Antibody Fv design against a Clostridium DUF5678 domain-containing protein

Target, whose residues appear without a prefix: MLWNEVRKTYPNKWIVFDSLKQHEEDNKLIIEDVAIIEVFDDINDAFKCYRMLHRKDKTRELSFGNTKEELLVYENERIGLIR

Starting Fv, with heavy (HC) and light (LC) chains each numbered sequentially: VH: QVQLKESGPGLVAPSQSLSITCTVSGLFTSSSSVNWVRQPPGKGLEWLGMINNGGETNYNSTLKSRLSISKDNSKSQIFLKMNSLQTIDDARYYCVRRNMQRITLDYWGQGTLVTVSA VL: QAVVTQESALTTSPGETVTLTCRSSTGALDDDNGANWVQEKPDHLFTGLIGADNNRIPGVPARFSGSLIGDKAALTITGAQTEDEAIYFCALVDPQWAVFGGGTKLTVL

The two are predicted to dock like this:
């Protein structure tokens, strides 16, 4: 699901997701397409969900973010330090 | 590459308001937040509050009535306002980046000293 | 209201291994609820060292490592150097708050 479509469908929500498509720009990771795992009102619930799933499988392109963000931007080493 | 720099008034009269600006350069991610932390002379660290990239705020419950945190994305600036300063508010004030995916307070500003005196 | 407890001071020598500990009053620390470690050097220079997942922040020397020992978080310096003389703060961190320990002053003689 494209990020712009997620924003229209779930306005002002915290989304836990797998990244399906992304691109690199100036050492940034820009998310384009996501598989939604779960939607939350509260950042703490999203964070707990993200942590639980990340611990189970650290190879997933897993992240969380708010649909208020026009772009989802992350550091290019989102899992590098835990390996 | 991420840098934070605080700019504040230095000296503040009792009962006046404090305004400090944090200027951020480099990447401010969707899972980042800016946190305000202070260190009174010869003492430890006290967390004051935070603002995340989406604009949500949270404050230290003992200071909440005196604090306001806001931002200007066009200038990459975060603002701390604290009302009704007293000598107990003497401290070095820091802005700090939090990365929630790695659960880190990874980048610290140099801090700005605030002294409350007549 | 969590209270974060650390040793007030520790002394070590260059080349020695030293371990600092961090305990929370609200419960056991674990892989999901670990501690953040931060170094304060003169003059009021703060540097993040270790995240709550026990990973080093980029640029932190390999002699610093984070771990869990029982219900406590631990910062270990393997082969301490004179430049490691500093105050080390432990912090509990979540998306919307943080709380700091009192700090441990490490002396390297």
């Amino acid at each position: 699901m494209l990020w712009n479509e997620v924003r229209k469908t779930y306005p002002n929500k915290w989304i836990v997701f797998d990244s399906l498509k992304q691109h690199e720009e100036d050492n940034k990771l820009i998310i384009e397409d996501v598989a939604i795992i779960e939607v939350f009102d509260d950042i703490n619930d999203a964070f707990k969900c993200y942590r639980m799933l990340h611990r189970k499988d650290k190879t997933r392109e897993l992240s969380f973010g708010n649909t208020k963000e026009e772009l989802l931007v992350y550091e290019n080493e989102r899992i590098g330090l835990i390996r | 590459q991420v840098q934070l720099k605080e700019s504040g008034p230095g000296l503040v009269a009792p009962s006046q308001s404090l305004s400090i600006t944090c200027t951020v350069s480099g990447l401010f991610t969707s899972s980042s937040s800016v946190n305000w932390v202070r260190q009174p002379p010869g003492k430890g660290l006290e967390w004051l509050g935070m603002i995340n990239n989406g604009g949500e705020t949270n404050y230290n419950s003992t200071l909440k009535s005196r604090l306001s945190i806001s931002k200007d994305n066009s200038k990459s600036q975060i603002f701390l306002k604290m009302n009704s300063l007293q000598t107990i508010d003497d401290a070095r004030y820091y802005c700090v980046r939090r990365n929630m995916q790695r659960i880190t307070l990874d980048y610290w500003g140099q801090g700005t000293l605030v002294t409350v005196s007549a | 209201q969590a209270v974060v407890t650390q040793e007030s001071a520790l002394t070590t020598s260059p080349g020695e291994t030293v371990t600092l500990t961090c305990r929370s009053s609200t419960g056991a620390l674990d892989d999901d609820n670990g501690a953040n470690w931060v170094q304060e050097k003169p003059d009021h220079l703060f540097t993040g060292l270790i995240g709550a997942d026990n990973n080093r922040i980029p640029g932190v020397p390999a002699r610093f490592s984070g771990s869990l020992i029982g219900d406590k978080a631990a910062l270990t310096i393997t082969g301490a150097q004179t430049e490691d003389e500093a105050i080390y703060f432990c912090a509990l961190v979540d998306p919307q708050w943080a709380v700091f320990g009192g700090g441990t002053k490490l002396t390297v003689l």

All structures and binding changes here are computational predictions, not measurements.

Step 1. HC L27F/T29I, both in CDR-H1, gave a large predicted loss against the starting design, which remained the incumbent. HC L27 had rested against strand residues K28, V73 and E75, and HC T29 against Y74 and E75. The variant could not be placed reliably, so its contacts are unknown. Extra bulk may have crowded the strand, but neither change was tested alone.

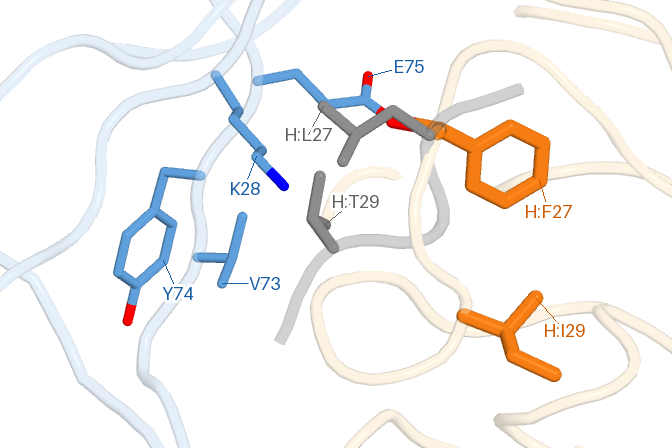
HC L27F/T29I near K28, V73, Y74 and E75, with old side chains gray, new ones orange and target residues blue. These views use one predicted model apiece and draw its polar contacts as dashes; some don't hold up in repeat predictions, and the text doesn't count them.

Step 2. HC S30I with LC D32W produced a predicted loss. In CDR-H1, HC S30 had hydrogen-bonded to the backbone of L71 and V73. Isoleucine, which has no hydroxyl, lay instead against N66, K68 and E69 in a shifted pose. In CDR-L1, tryptophan traded the salt bridge with R55 for broad contact from F47 to R55. The added surface apparently did not repay the lost polar pairings, though either change could have been responsible.

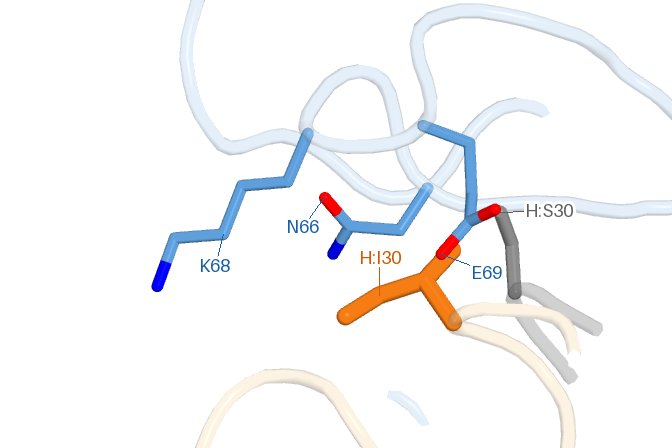
HC S30I near N66, K68 and E69, with the old binder overlaid on the new pose.

Step 3. HC Q101H, in CDR-H3, left predicted binding about level, and the incumbent stayed. Histidine kept glutamine's hydrogen bond to S63 and its contact with Y50 and Y74, and also reached F64. Nearby, HC M100 lost F47, HC I103 lost R51, and HC R102 lost its salt bridge with E77, which may have offset any benefit.

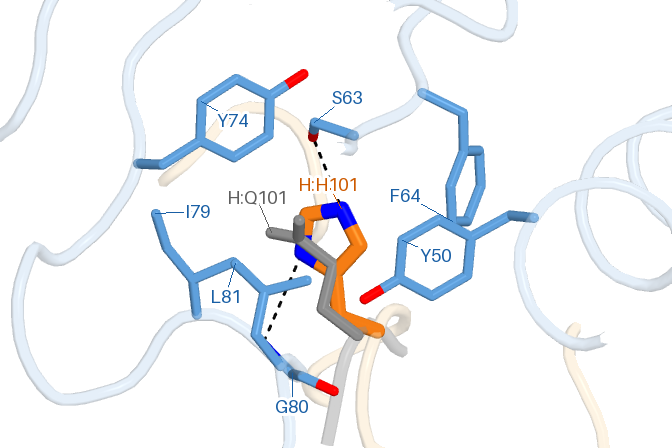
HC Q101H with Y50, S63, F64 and Y74.

Step 4. HC E56R with LC P58W led to a predicted loss. HC E56, in CDR-H2, had only grazed W14, and arginine found no lasting partner. The tryptophan in CDR-L2 reached R78, where proline had made no stable contact, while LC Q96 lost its hydrogen bond to N44. These small differences did not clearly explain the result.

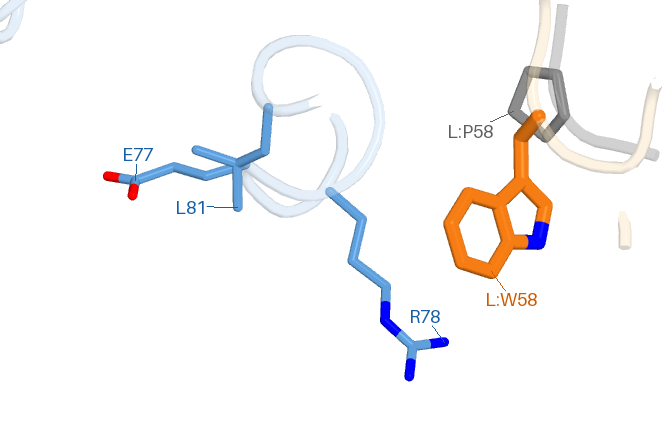
LC P58W near E77, R78 and L81.

Step 5. HC M100L with LC N55Y made no appreciable predicted difference and was not kept. The CDR-H3 methionine had lain against F47 and F64, whereas the shorter, branched leucine only brushed them. The CDR-L2 tyrosine came just within reach of E77. New salt bridges from LC D53 to R51 and R55 may have compensated for the looser hydrophobic fit.

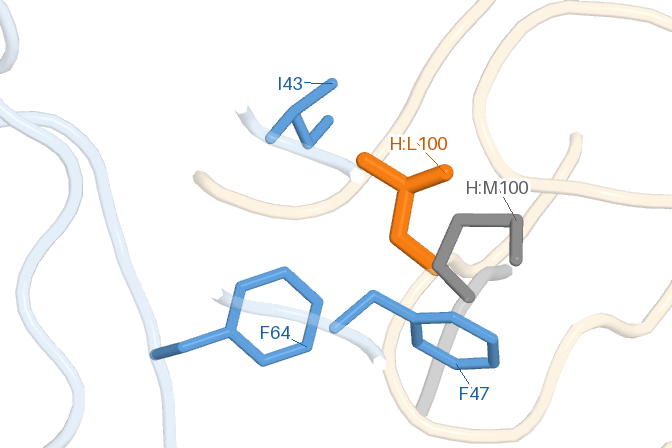
HC M100L with I43, F47 and F64.

Step 6. A predicted loss followed HC S30G/R102Y. Glycine preserved the main-chain hydrogen bond with V73 but gave up serine's hydroxyl bonds and its contact with L72 and Y74. In CDR-H3, tyrosine exchanged the E77 salt bridge for contact with I82. Both replacements of HC S30 had now accompanied losses, suggesting that its hydroxyl mattered, although each came with a second change that removed a salt bridge.

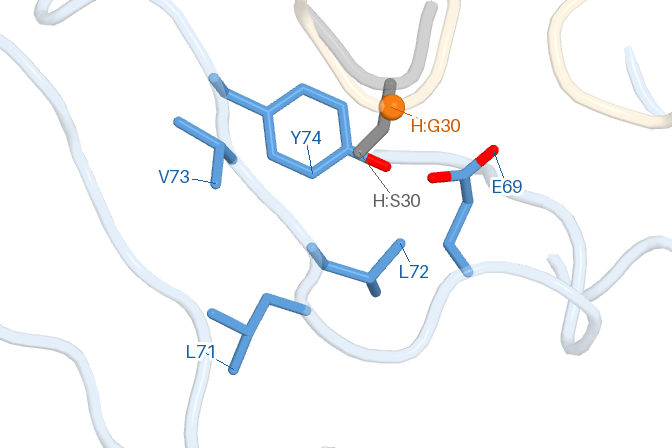
HC S30G beside E69, L71, L72, V73 and Y74.

Step 7. HC N53A, in CDR-H2, was neutral in the prediction and was set aside. Alanine still touched loop residue E69 but could not form asparagine's hydrogen bond. HC N52 gained contact with W14, and the HC G54 backbone bonded to K68. The lost bond seemed to be minor or easily replaced.

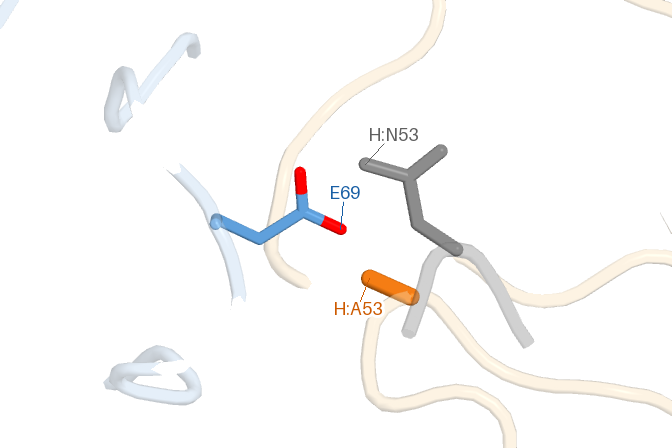
HC N53A beside E69.

Step 8. HC G54V, also in CDR-H2, brought a predicted gain and became the incumbent. Glycine had merely skimmed K68 and E69. Valine settled against both and against strand residues W14 and N66, while HC S30 gained a hydrogen bond to E69. A compact hydrophobic side chain probably filled unused space between the indole ring and the loop.

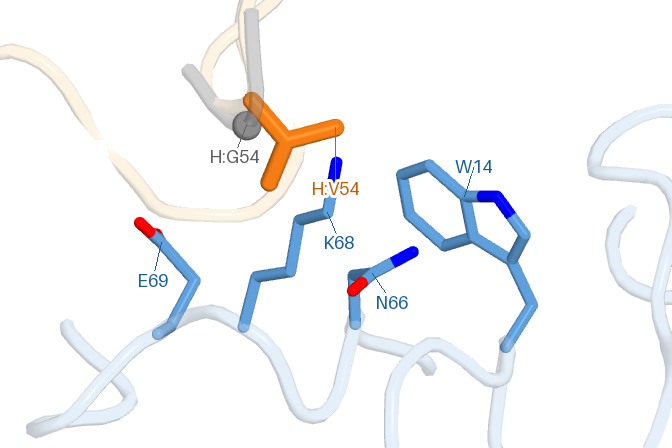
HC G54V among W14, N66, K68 and E69.

Step 9. HC N53L/R102K yielded neither a predicted gain nor a loss against the new incumbent, which stood. Leucine scarcely met E69, which lost its hydrogen bonds to both HC N53 and HC S30. Lysine formed a salt bridge with E77, which arginine only brushed in this background. The two effects may have cancelled.

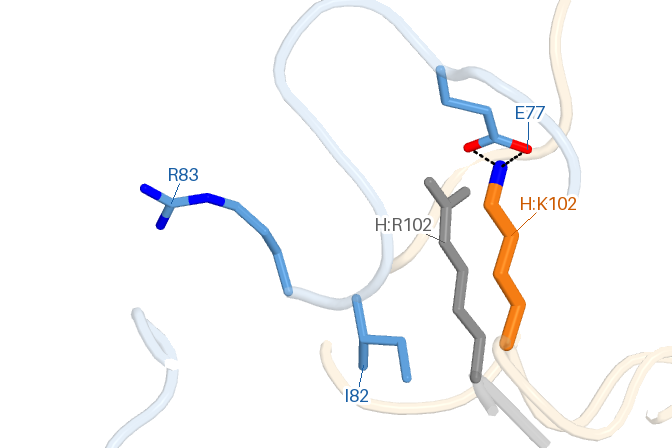
HC R102K near E77, I82 and R83.

Step 10. HC Q101H, now alongside HC V54, again left the prediction essentially unchanged and was dropped. Histidine retained the S63 hydrogen bond and the contacts with Y50 and Y74, and added F64. Either polar side chain seemed to suit this aromatic site.

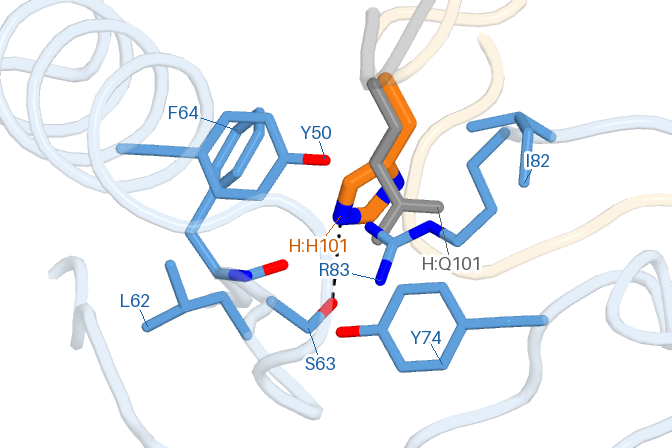
HC Q101H with Y50, S63, F64 and Y74.

Step 11. With HC L27K and LC N33R, predicted binding held steady, so the incumbent remained. In CDR-H1, lysine touched V73 in place of leucine's K28 and E75, without forming a salt bridge, and HC N99 lost its hydrogen bond to E75. In CDR-L1, asparagine's faint contact with R51 disappeared. Neither new positive charge found an acidic partner.

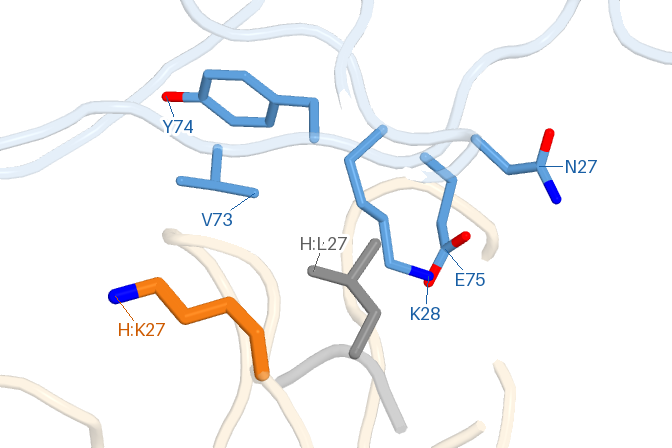
HC L27K near K28, V73 and E75.

Step 12. HC I103Y with LC D31W came out even with the incumbent in the prediction and was not adopted. The CDR-H3 tyrosine kept isoleucine's contacts with F47 and R51, reached Y50 and hydrogen-bonded to H54. The CDR-L1 tryptophan stayed against R55, but the backbone bond to R51 was lost, as was the bond from HC N53 to E69. The helix accommodated larger rings without evident net benefit.

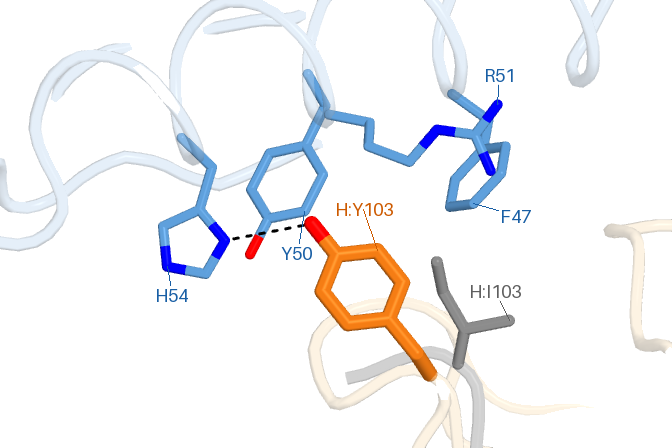
HC I103Y with F47, Y50, R51 and H54.

Step 13. LC G34N/P95G had little predicted effect and was not carried forward. In CDR-L1, asparagine came marginally close to R51, where glycine had made no stable contact. In CDR-L3, removing the proline ring gave up I43 and most of the contact with F47. New bonds from the LC D31 backbone to R55 and from LC D53 to R51 may have balanced this.

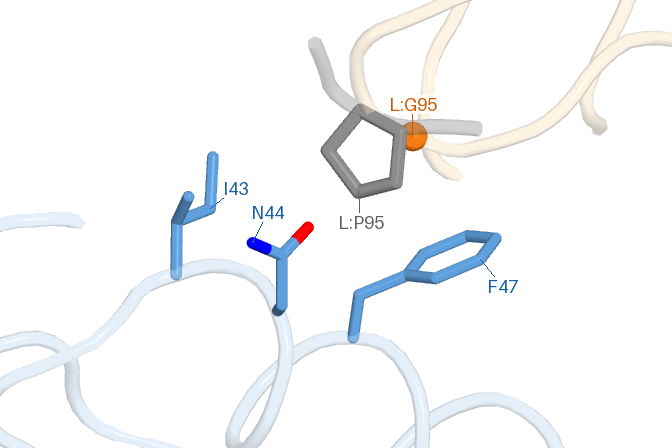
LC P95G near I43, N44 and F47.

Step 14. HC S31L with LC G34N gave a predicted gain, and both entered the incumbent. In CDR-H1, serine had touched only Y74, whereas leucine lay against both F64 and Y74, a natural hydrophobic match. With LC P95 in place, LC N34 hydrogen-bonded to R51. LC D53 formed salt bridges with R51 and R55, although HC V54 lost W14. Neither change was tested alone, so the gain belonged to the pair.

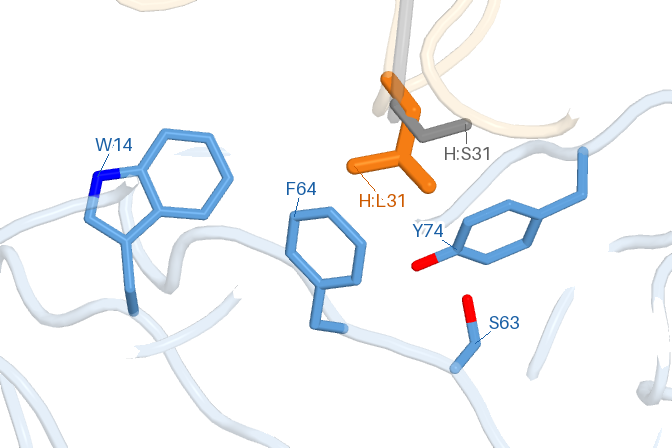
HC S31L with W14, S63, F64 and Y74.

Step 15. LC D31E, in CDR-L1, did not noticeably move the prediction, and aspartate stayed. The longer glutamate rested against R55 without forming a salt bridge. The hydrogen bonds to R51 and R55 came from the binder's backbone and survived, which probably explained the tolerance.

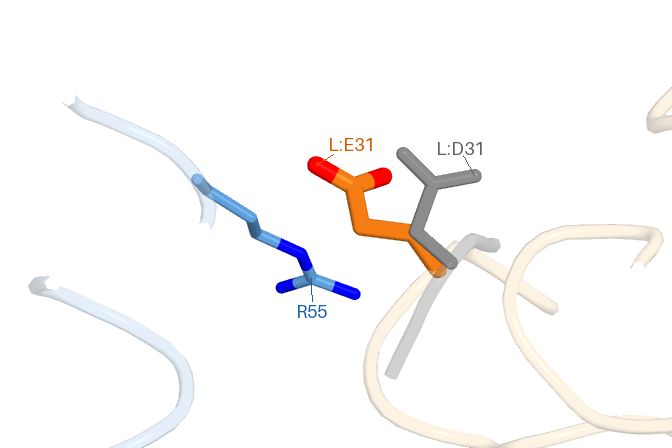
LC D31E beside R55.

Step 16. LC A52G, in CDR-L2, was likewise a predicted tie and was not kept. Removing the methyl group ended a marginal contact with R51, while HC I103 gained one with L81. The alanine appeared to contribute little.

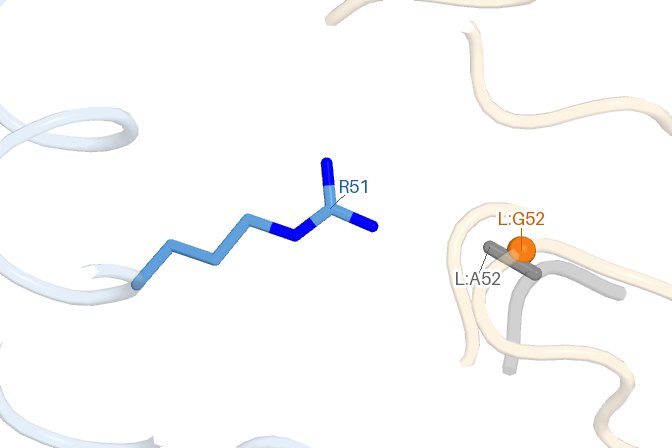
LC A52G near R51.

The best design was the incumbent from step 14, carrying HC S31L/G54V and LC G34N. It showed a large predicted gain over the start, and its interface was modelled with confidence.

Final sequence: VH: QVQLKESGPGLVAPSQSLSITCTVSGLFTSLSSVNWVRQPPGKGLEWLGMINNVGETNYNSTLKSRLSISKDNSKSQIFLKMNSLQTIDDARYYCVRRNMQRITLDYWGQGTLVTVSA VL: QAVVTQESALTTSPGETVTLTCRSSTGALDDDNNANWVQEKPDHLFTGLIGADNNRIPGVPARFSGSLIGDKAALTITGAQTEDEAIYFCALVDPQWAVFGGGTKLTVL

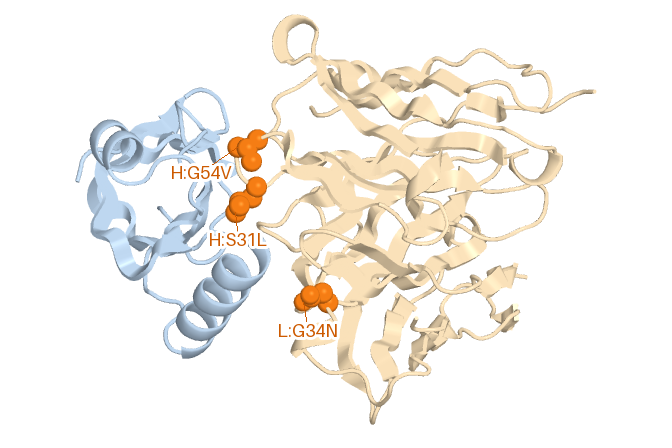
The final complex, with the target pale blue, the binder pale orange and the side chains that differ from the start as orange spheres.

On the target's strands, the predictions favored a small hydroxyl side chain at HC 30, bonding to the V73 backbone and E69, with HC T29 against Y74 and E75 and HC R97 paired with E75. They also favored moderate hydrophobic side chains where small residues had left room: valine at HC 54, against N66, K68 and E69, and leucine at HC 31, against F64 and Y74. Only the valine was shown to help by itself. HC 101 accepted glutamine or histidine.

On the helical face, the favored design covered F47 with hydrophobic HC M100, HC I103 and LC P95, and met N44 with polar LC Q96. It paired R51 and R55 with acidic or polar groups from LC D32, LC N34, LC D53 and the LC D31 backbone. The LC D53 salt bridges also appeared in tied and losing variants, so they were no guarantee of a gain.

The predictions argued most strongly against enlarging HC 27 and HC 29 together. They also disfavored replacing HC S30 while removing a salt bridge at LC 32 or HC 102, and combining HC E56R with LC P58W. No variant that introduced an aromatic ring or a new positive charge produced a predicted gain.